Client: My target is the EIIA component of the N,N'-diacetylchitobiose-specific PTS system of Escherichia coli, and the site lies on its helices.

The target sequence is: MMDLDNIPDTQTEAEELEEVVMGLIINSGQARSLAYAALKQAKQGDFAAAKAMMDQSRMALNEAHLVQTKLIEGDAGEGKMKVSLVLVHAQDHLMTSMLARELITELIELHEKLKA

My starting minibinder, 94 residues long, is: SSEAAEIAALQKKLASQAVNVFKFAKDVGIEEPKALRRFMLTGAKYFVKHYPKLLTKGDEDDLLDELLEAFAVFKETGDEDLAANMVLEFVESQ

Predicted structure:
């Protein structure tokens, strides 16, 4: 009945990979949203709120990195992680969110100096 | 501070994260019904695991159905707040 290509442990690992990818999606999206909200606060002169939101944005990006690291560690001794198109697109969202946060950090600093 | 305030904050956070899932799915252009359902099931499982104060394993299938409905509304209207409120009302009713 069971063939060589249908192993229950393989299905469980696929589900764990999907969860990791979902975490990347959610945390990168949240980091980007928080960074833009922080910029809005800085434009209104509330630099304390902006800094708090940028810290939350950084923590969301750190969560994405930790989740990805756990996937790599969980694959240790099993072979290479399979790359899906959803994973590739999620990684693009992570990278663009990182860039957005870096640029917004500079923009917030500029706004703060202009108000000083 | 109360537990009720903490629960309300978690519910709002979950609804906001669901919108990020919807925006991702729309950006990728996931149209095939089985692929979309599998993607949203992954989202439902994520929320059940990461929001144990709001959801249990038994909520997974109902949450999946709500995510699919809210996503359809999001695709049709582009209204992030409407989609978030649908998810929020669902988790508030649990």
């Amino acid at each position: 009945m069971m063939d060589l290509d249908n192993i229950p442990d393989t299905q469980t690992e696929a589900e764990e990979l999907e969860e990791v990818v979902m975490g990347l999606i959610i945390n990168s999206g949240q980091a980007r949203s928080l960074a833009y909200a922080a910029l809005k606060q800085a434009k209104q002169g509330d630099f304390a709120a902006a800094k708090a939101m940028m810290d939350q944005s950084r923590m969301a990006l750190n969560e994405a990195h930790l989740v990805q690291t756990k996937l790599i560690e969980g694959d240790a001794g099993e072979g290479k992680m399979k790359v899906s198109l959803v994973l590739v697109h999620a990684q693009d969202h992570l990278m663009t969110s990182m860039l957005a946060r870096e640029l917004i950090t500079e923009l917030i600093e500029l706004h703060e100096k202009l108000k000083a | 501070s109360s537990e009720a305030a903490e629960i309300a904050a978690l519910q709002k956070k979950l609804a906001s994260q669901a919108v990020n899932v919807f925006k991702f799915a729309k950006d990728v252009g996931i149209e095939e019904p089985k692929a979309l359902r599998r993607f949203m099931l992954t989202g439902a499982k994520y929320f059940v695991k990461h929001y144990p104060k709001l959801l249990t394993k038994g909520d997974e299938d109902d949450l999946l159905d709500e995510l699919l409905e809210a996503f359809a509304v999001f695709k049709e209207t582009g209204d992030e707040d409407l989609a978030a409120n649908m998810v929020l009302e669902f988790v508030e009713s649990q």

How do they meet?

Consultant: The target offers a nonpolar patch around M22, I25 and I26, bordered by E18, E19, Q30, H89 and H93. The binder covers it with helices 1 and 2. Every structure and binding outcome here comes from prediction, not measurement.

Client: Does D27→Y with F47→Y improve binding, or is it a liability?

Consultant: It's a predicted liability, so the start remains the running best. In helix 1, binder D27 hydrogen-bonds to target H93, whereas Y27 finds no lasting partner. In helix 2, Y47 rests against target I26 as F47 does. Binder F24 also loses target V86. Either swap could be responsible.

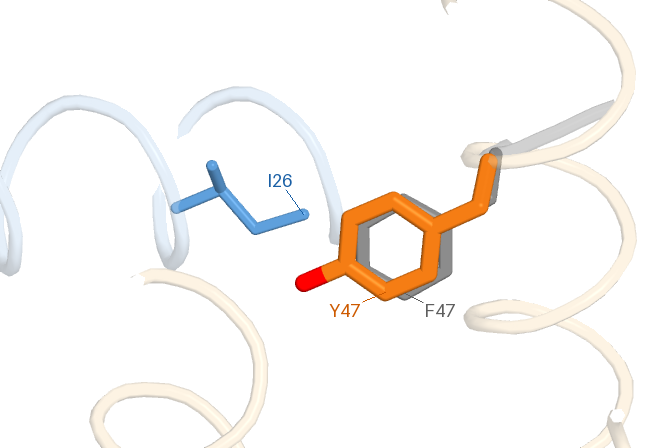
F47→Y beside target I26, with the old side chain gray, the new one orange and target residues blue. Each close-up shows one of several predicted models, with close polar atoms joined by dashes; the text goes by what most predictions agree on, which may be fewer bonds.

Client: Suppose I introduce V28→A. What happens to binding?

Consultant: Predicted binding increases, and this design becomes the running best. Both valine and alanine at this helix 1 position lie against target H89, so the contacts don't explain the gain. Perhaps a lone methyl fits beside the ring more easily than a branched side chain.

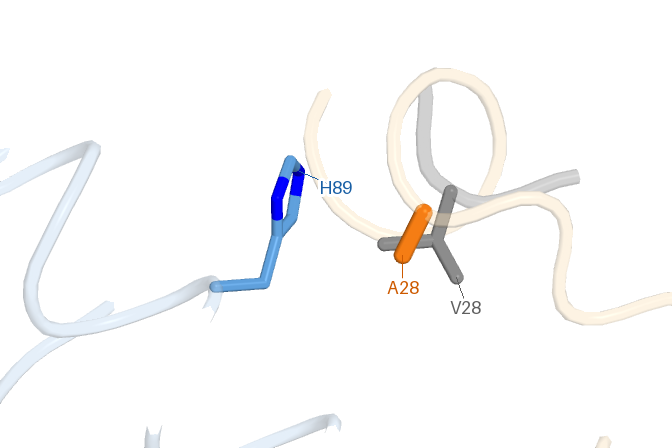
V28→A beside target H89.

Client: With R38→K and A83→V, does the binder become less sticky?

Consultant: No, it's modelled as about equally sticky, and neither swap is kept. Lysine preserves the positive charge in helix 2 and the salt bridge to target E18. Binder position 83, in helix 4, has no stable target contact either way.

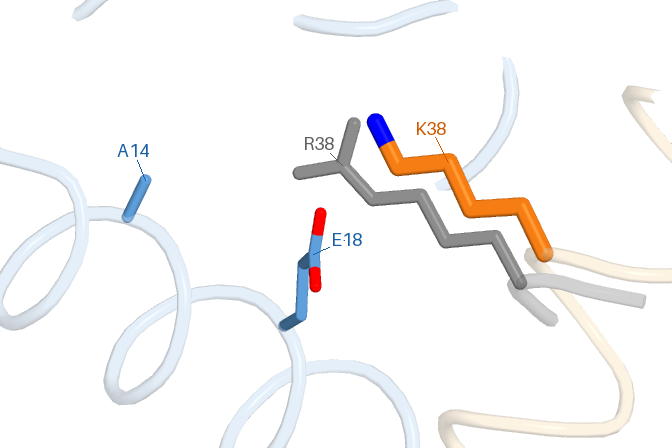
R38→K with target A14 and E18.

Client: What do F39→L and G43→V do to the strength of the complex?

Consultant: They weaken it greatly in the prediction, and both are dropped. In the running best's helix 2, F39 lies against target M22 and I25, while G43 grazes M22. The new design can't be placed reliably, so its contacts are unknown. Losing the ring or crowding M22 with valine are both plausible causes.

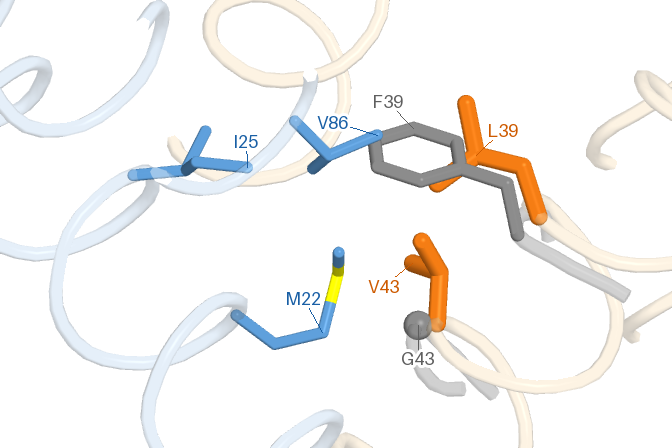
F39→L and G43→V with target M22, I25 and V86.

Client: Is A28→N with T42→K an improvement or a liability?

Consultant: A computed liability, so the running best stands. Binder N28 adds a hydrogen bond to target H89. In helix 2, T42 touches target E18 and M22, but K42 keeps only E18. Binder V21 also loses target M22, and binder R38 loses its salt bridge. Polar gains may not repay the lost packing, though neither swap is isolated.

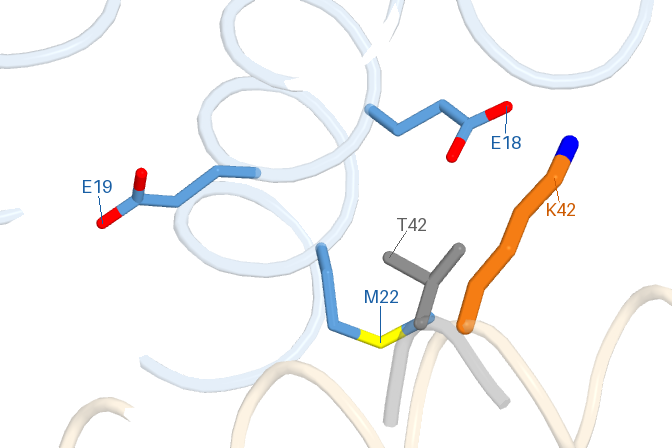
T42→K with target E18, E19 and M22.

Client: If I introduce G43→A and K75→L, what happens to binding?

Consultant: Predicted binding stays put, and neither is carried forward. Alanine's methyl turns a glancing contact with target M22 into real packing, but binder V21 loses that same methionine, possibly an even trade. Binder position 75, in helix 3, stays out of the interface.

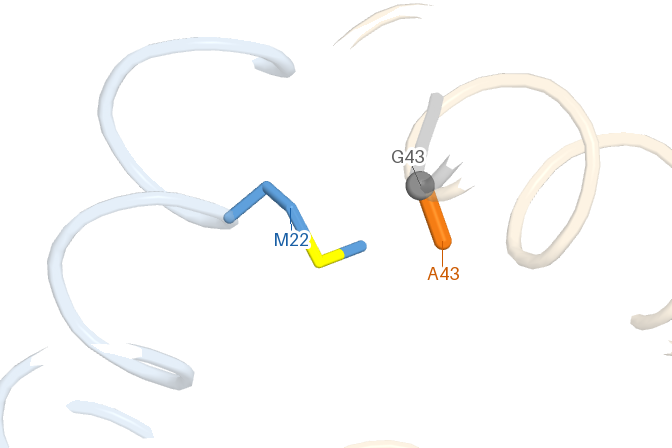
G43→A beside target M22.

Client: Does the design with L10→E and G43→P become less sticky?

Consultant: No, its predicted stickiness is similar, and the running best is unchanged. Binder position 10, in helix 1, has no steady partner either way. P43 settles against target M22, while binder F39 loses M22 and binder K23 gains a hydrogen bond to target S33. Proline often disrupts helices, but here gains and losses seem to cancel.

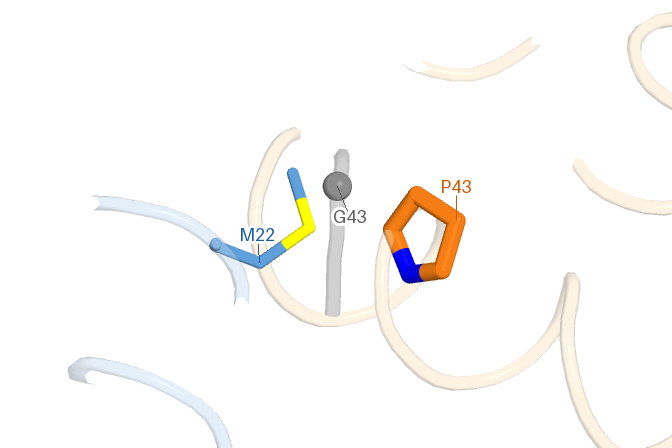
G43→P beside target M22.

Client: What does K45→R do to the strength of the complex?

Consultant: Nothing notable is predicted, so it isn't adopted here. Either side chain at this helix 2 position is positive and only brushes target E15.

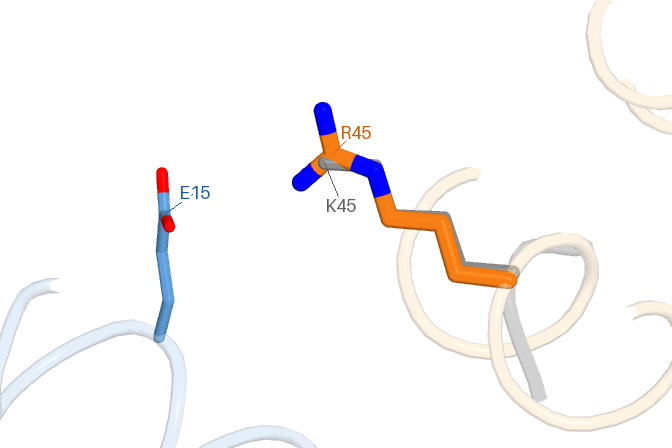
K45→R beside target E15.

Client: Does F24→L help binding or hurt it?

Consultant: It hurts predicted binding, so F24 stays. From helix 1, that ring spans target I25, V86, H89, A90 and H93. Leucine loses V86, which binder F39 picks up, and binder K49 stops packing against target E19. The broad, flat ring probably fills this spot better than leucine can.

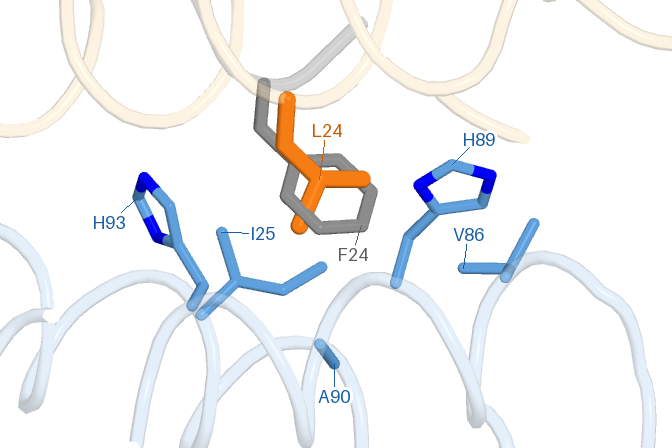
F24→L among target I25, V86, H89, A90 and H93.

Client: Say I bring in D27→Q and T42→M. What happens to binding?

Consultant: It's expected to stay level, and neither is kept. Binder D27 only skims target H89 and H93 in the running best, whereas Q27 hydrogen-bonds to H89. Binder M42 retains target E18 and M22 and reaches the target's V21. Binder R38 loses its salt bridge, which may offset those additions.

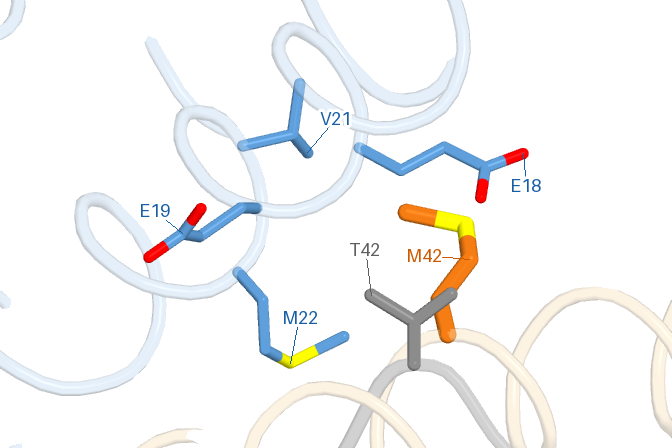
T42→M with target E18, E19, V21 and M22.

Client: With I30→Y and T42→L, is the binder less sticky?

Consultant: Yes, less sticky by prediction, so both are set aside. Binder I30, in a loop, has no steady target contact, and tyrosine merely grazes target V86. L42 keeps target E18 but gives up M22, and binder A28 loses target H89. Those losses may matter, but I can't assign the decline to one swap.

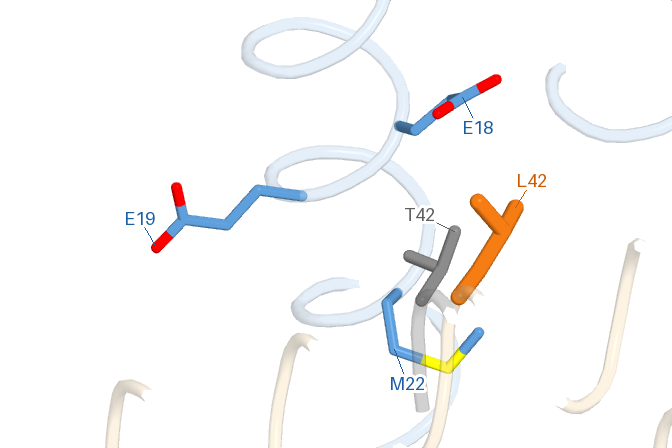
T42→L with target E18, E19 and M22.

Client: How do N20→Q and K45→R affect the strength of the complex?

Consultant: They strengthen it in the model, joining A28 in the running best. In helix 1, N20 touches target G29 and hydrogen-bonds to its backbone. The longer Q20 lies along target G29 and Q30 and hydrogen-bonds to S33. R45 only brushes target E15 and E18, while binder H50 gains a hydrogen bond to target E19. Since K45→R alone is neutral, glutamine's reach is the likelier cause, though the swaps could cooperate.

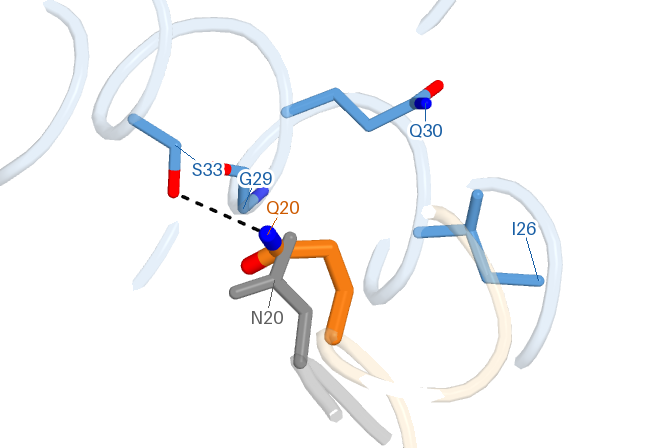
N20→Q with target I26, G29, Q30 and S33.

Client: Does Y46→K with H50→K improve binding, or is it a liability?

Consultant: Neither; it's computed as neutral and isn't kept. In helix 2, Y46 covers target M22, G23 and I26, while K46 retains only M22. K50 trades histidine's hydrogen bond to target E19 for a salt bridge to target E63. That may compensate for the lost packing and for binder Q20 losing its bond to S33.

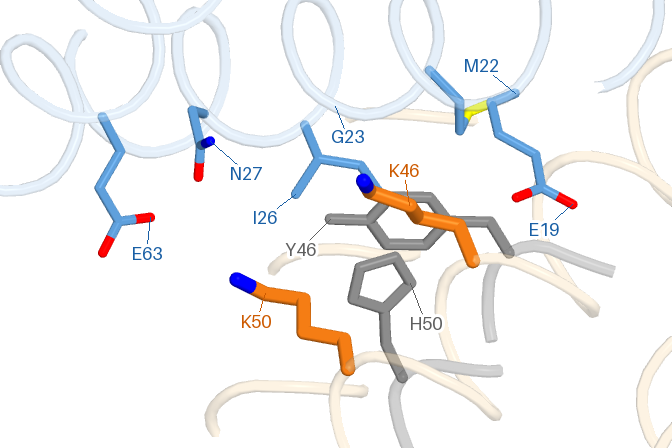
Y46→K and H50→K with target E19, M22, G23, I26, N27 and E63.

Client: What happens to binding if I introduce E6→R?

Consultant: Predicted binding holds steady, and E6 remains. The charge reverses, but neither side chain engages the target from this early part of helix 1.

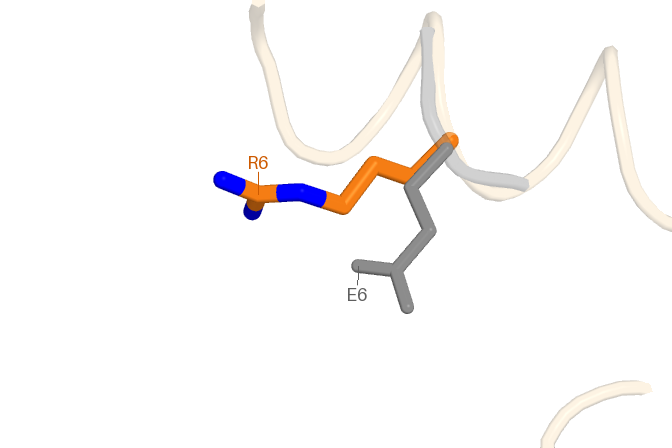
E6→R, with no target residue close enough to draw.

Client: Does D61→G make the binder less sticky?

Consultant: No, it's predicted to be about as sticky, and D61 stays. Neither residue contacts the target steadily from helix 3. Elsewhere, binder D27 loses hydrogen bonds to target H89 and H93, while binder Q20 and T42 gain bonds to target Q30 and E18. Such polar contacts evidently can shift with little net effect.

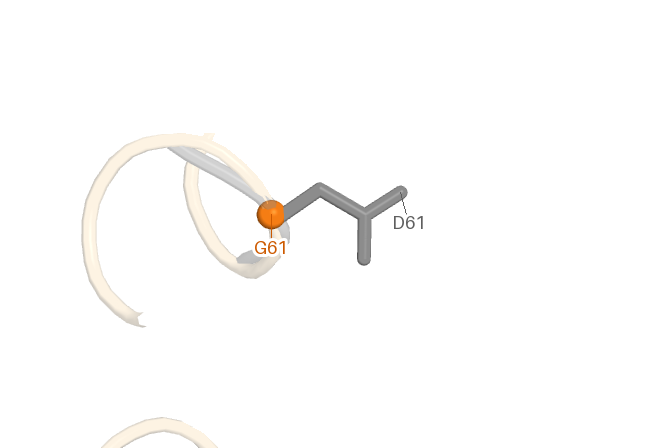
D61→G, with no target residue near enough to show.

Client: What do K13→L and R38→H do to the strength of the complex?

Consultant: They strengthen it slightly in the prediction, and both enter the running best. Binder position 13, in helix 1, just grazes target Q30 before and after. H38 replaces arginine's salt bridge to target E18 with a hydrogen bond and packing. A salt bridge seems dispensable there, but either swap could supply the small gain.

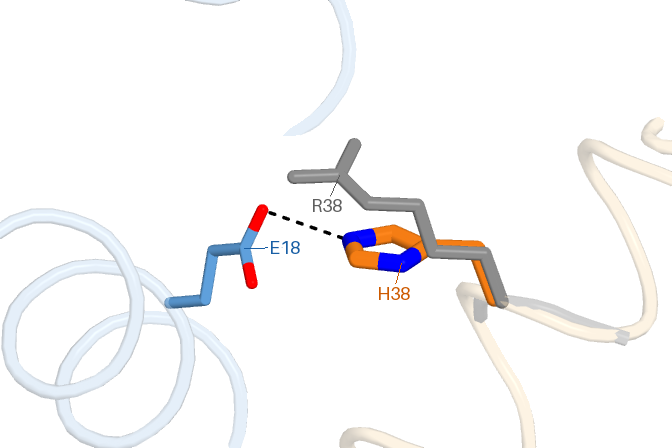
R38→H beside target E18.

Client: Is D27→Q with T42→N a help or a liability?

Consultant: Neither, by prediction, so the running best stands. Binder D27 rests against target H93, whereas Q27 only skims H89 and H93. N42 gains a hydrogen bond to target E18 and loses M22, while binder H38 lets go of E18. So losing M22 from position 42 doesn't always bring a penalty.

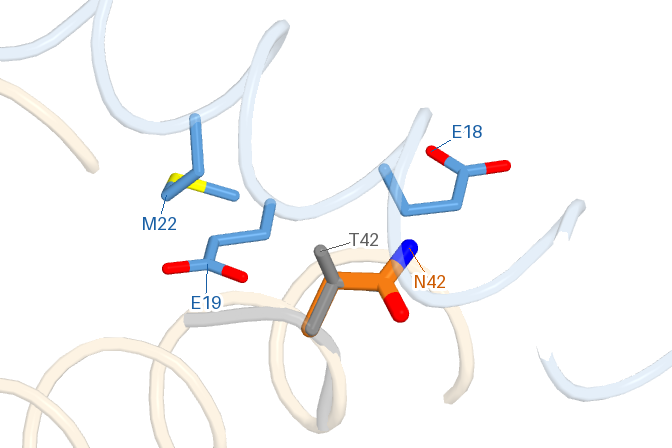
T42→N with target E18, E19 and M22.

Client: Which design is best overall?

Consultant: The one carrying K13→L, N20→Q, V28→A, R38→H and K45→R. Its predicted binding is far better than the start's, with moderate confidence in the modelled interface.

Its sequence is: SSEAAEIAALQKLLASQAVQVFKFAKDAGIEEPKALRHFMLTGARYFVKHYPKLLTKGDEDDLLDELLEAFAVFKETGDEDLAANMVLEFVESQ

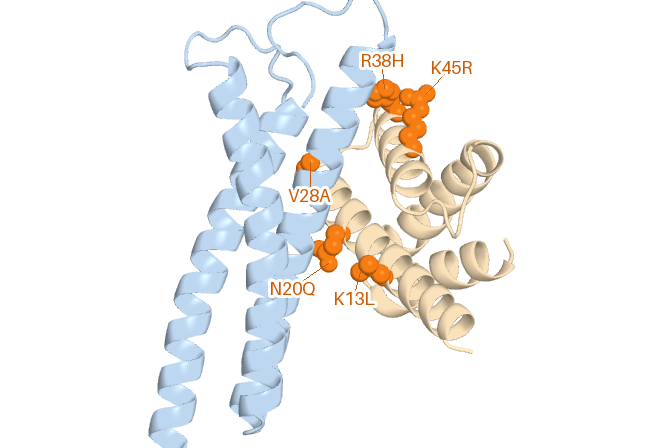
The final complex, with the target pale blue, the binder pale orange and side chains that differ from the start as orange spheres.

Client: What does this target want from a binder?

Consultant: The predictions favor a nonpolar center, with binder V21, F39, Y46 and F47 over the target's M22, I25 and I26 patch, although Y46 is replaceable in one paired design. Beside target H89, they favor aromatic F24 over leucine and small A28 over valine, the clearest lessons because single swaps isolate them.

At the rim they favor polar partners: binder Q20 reaching target S33, and H38 meeting target E18. In the final model, binder S16 and Q17 also engage target Q30, and binder R45 and K49 form salt bridges with target E15 and E19 respectively.

They argue most strongly against combining L39 with V43 in the binder, and also against Y27 with Y47, N28 with K42, and Y30 with L42, without showing which partner is at fault. Swaps away from the interface bring no evident predicted gain, and an added hydrogen bond is no guarantee of one.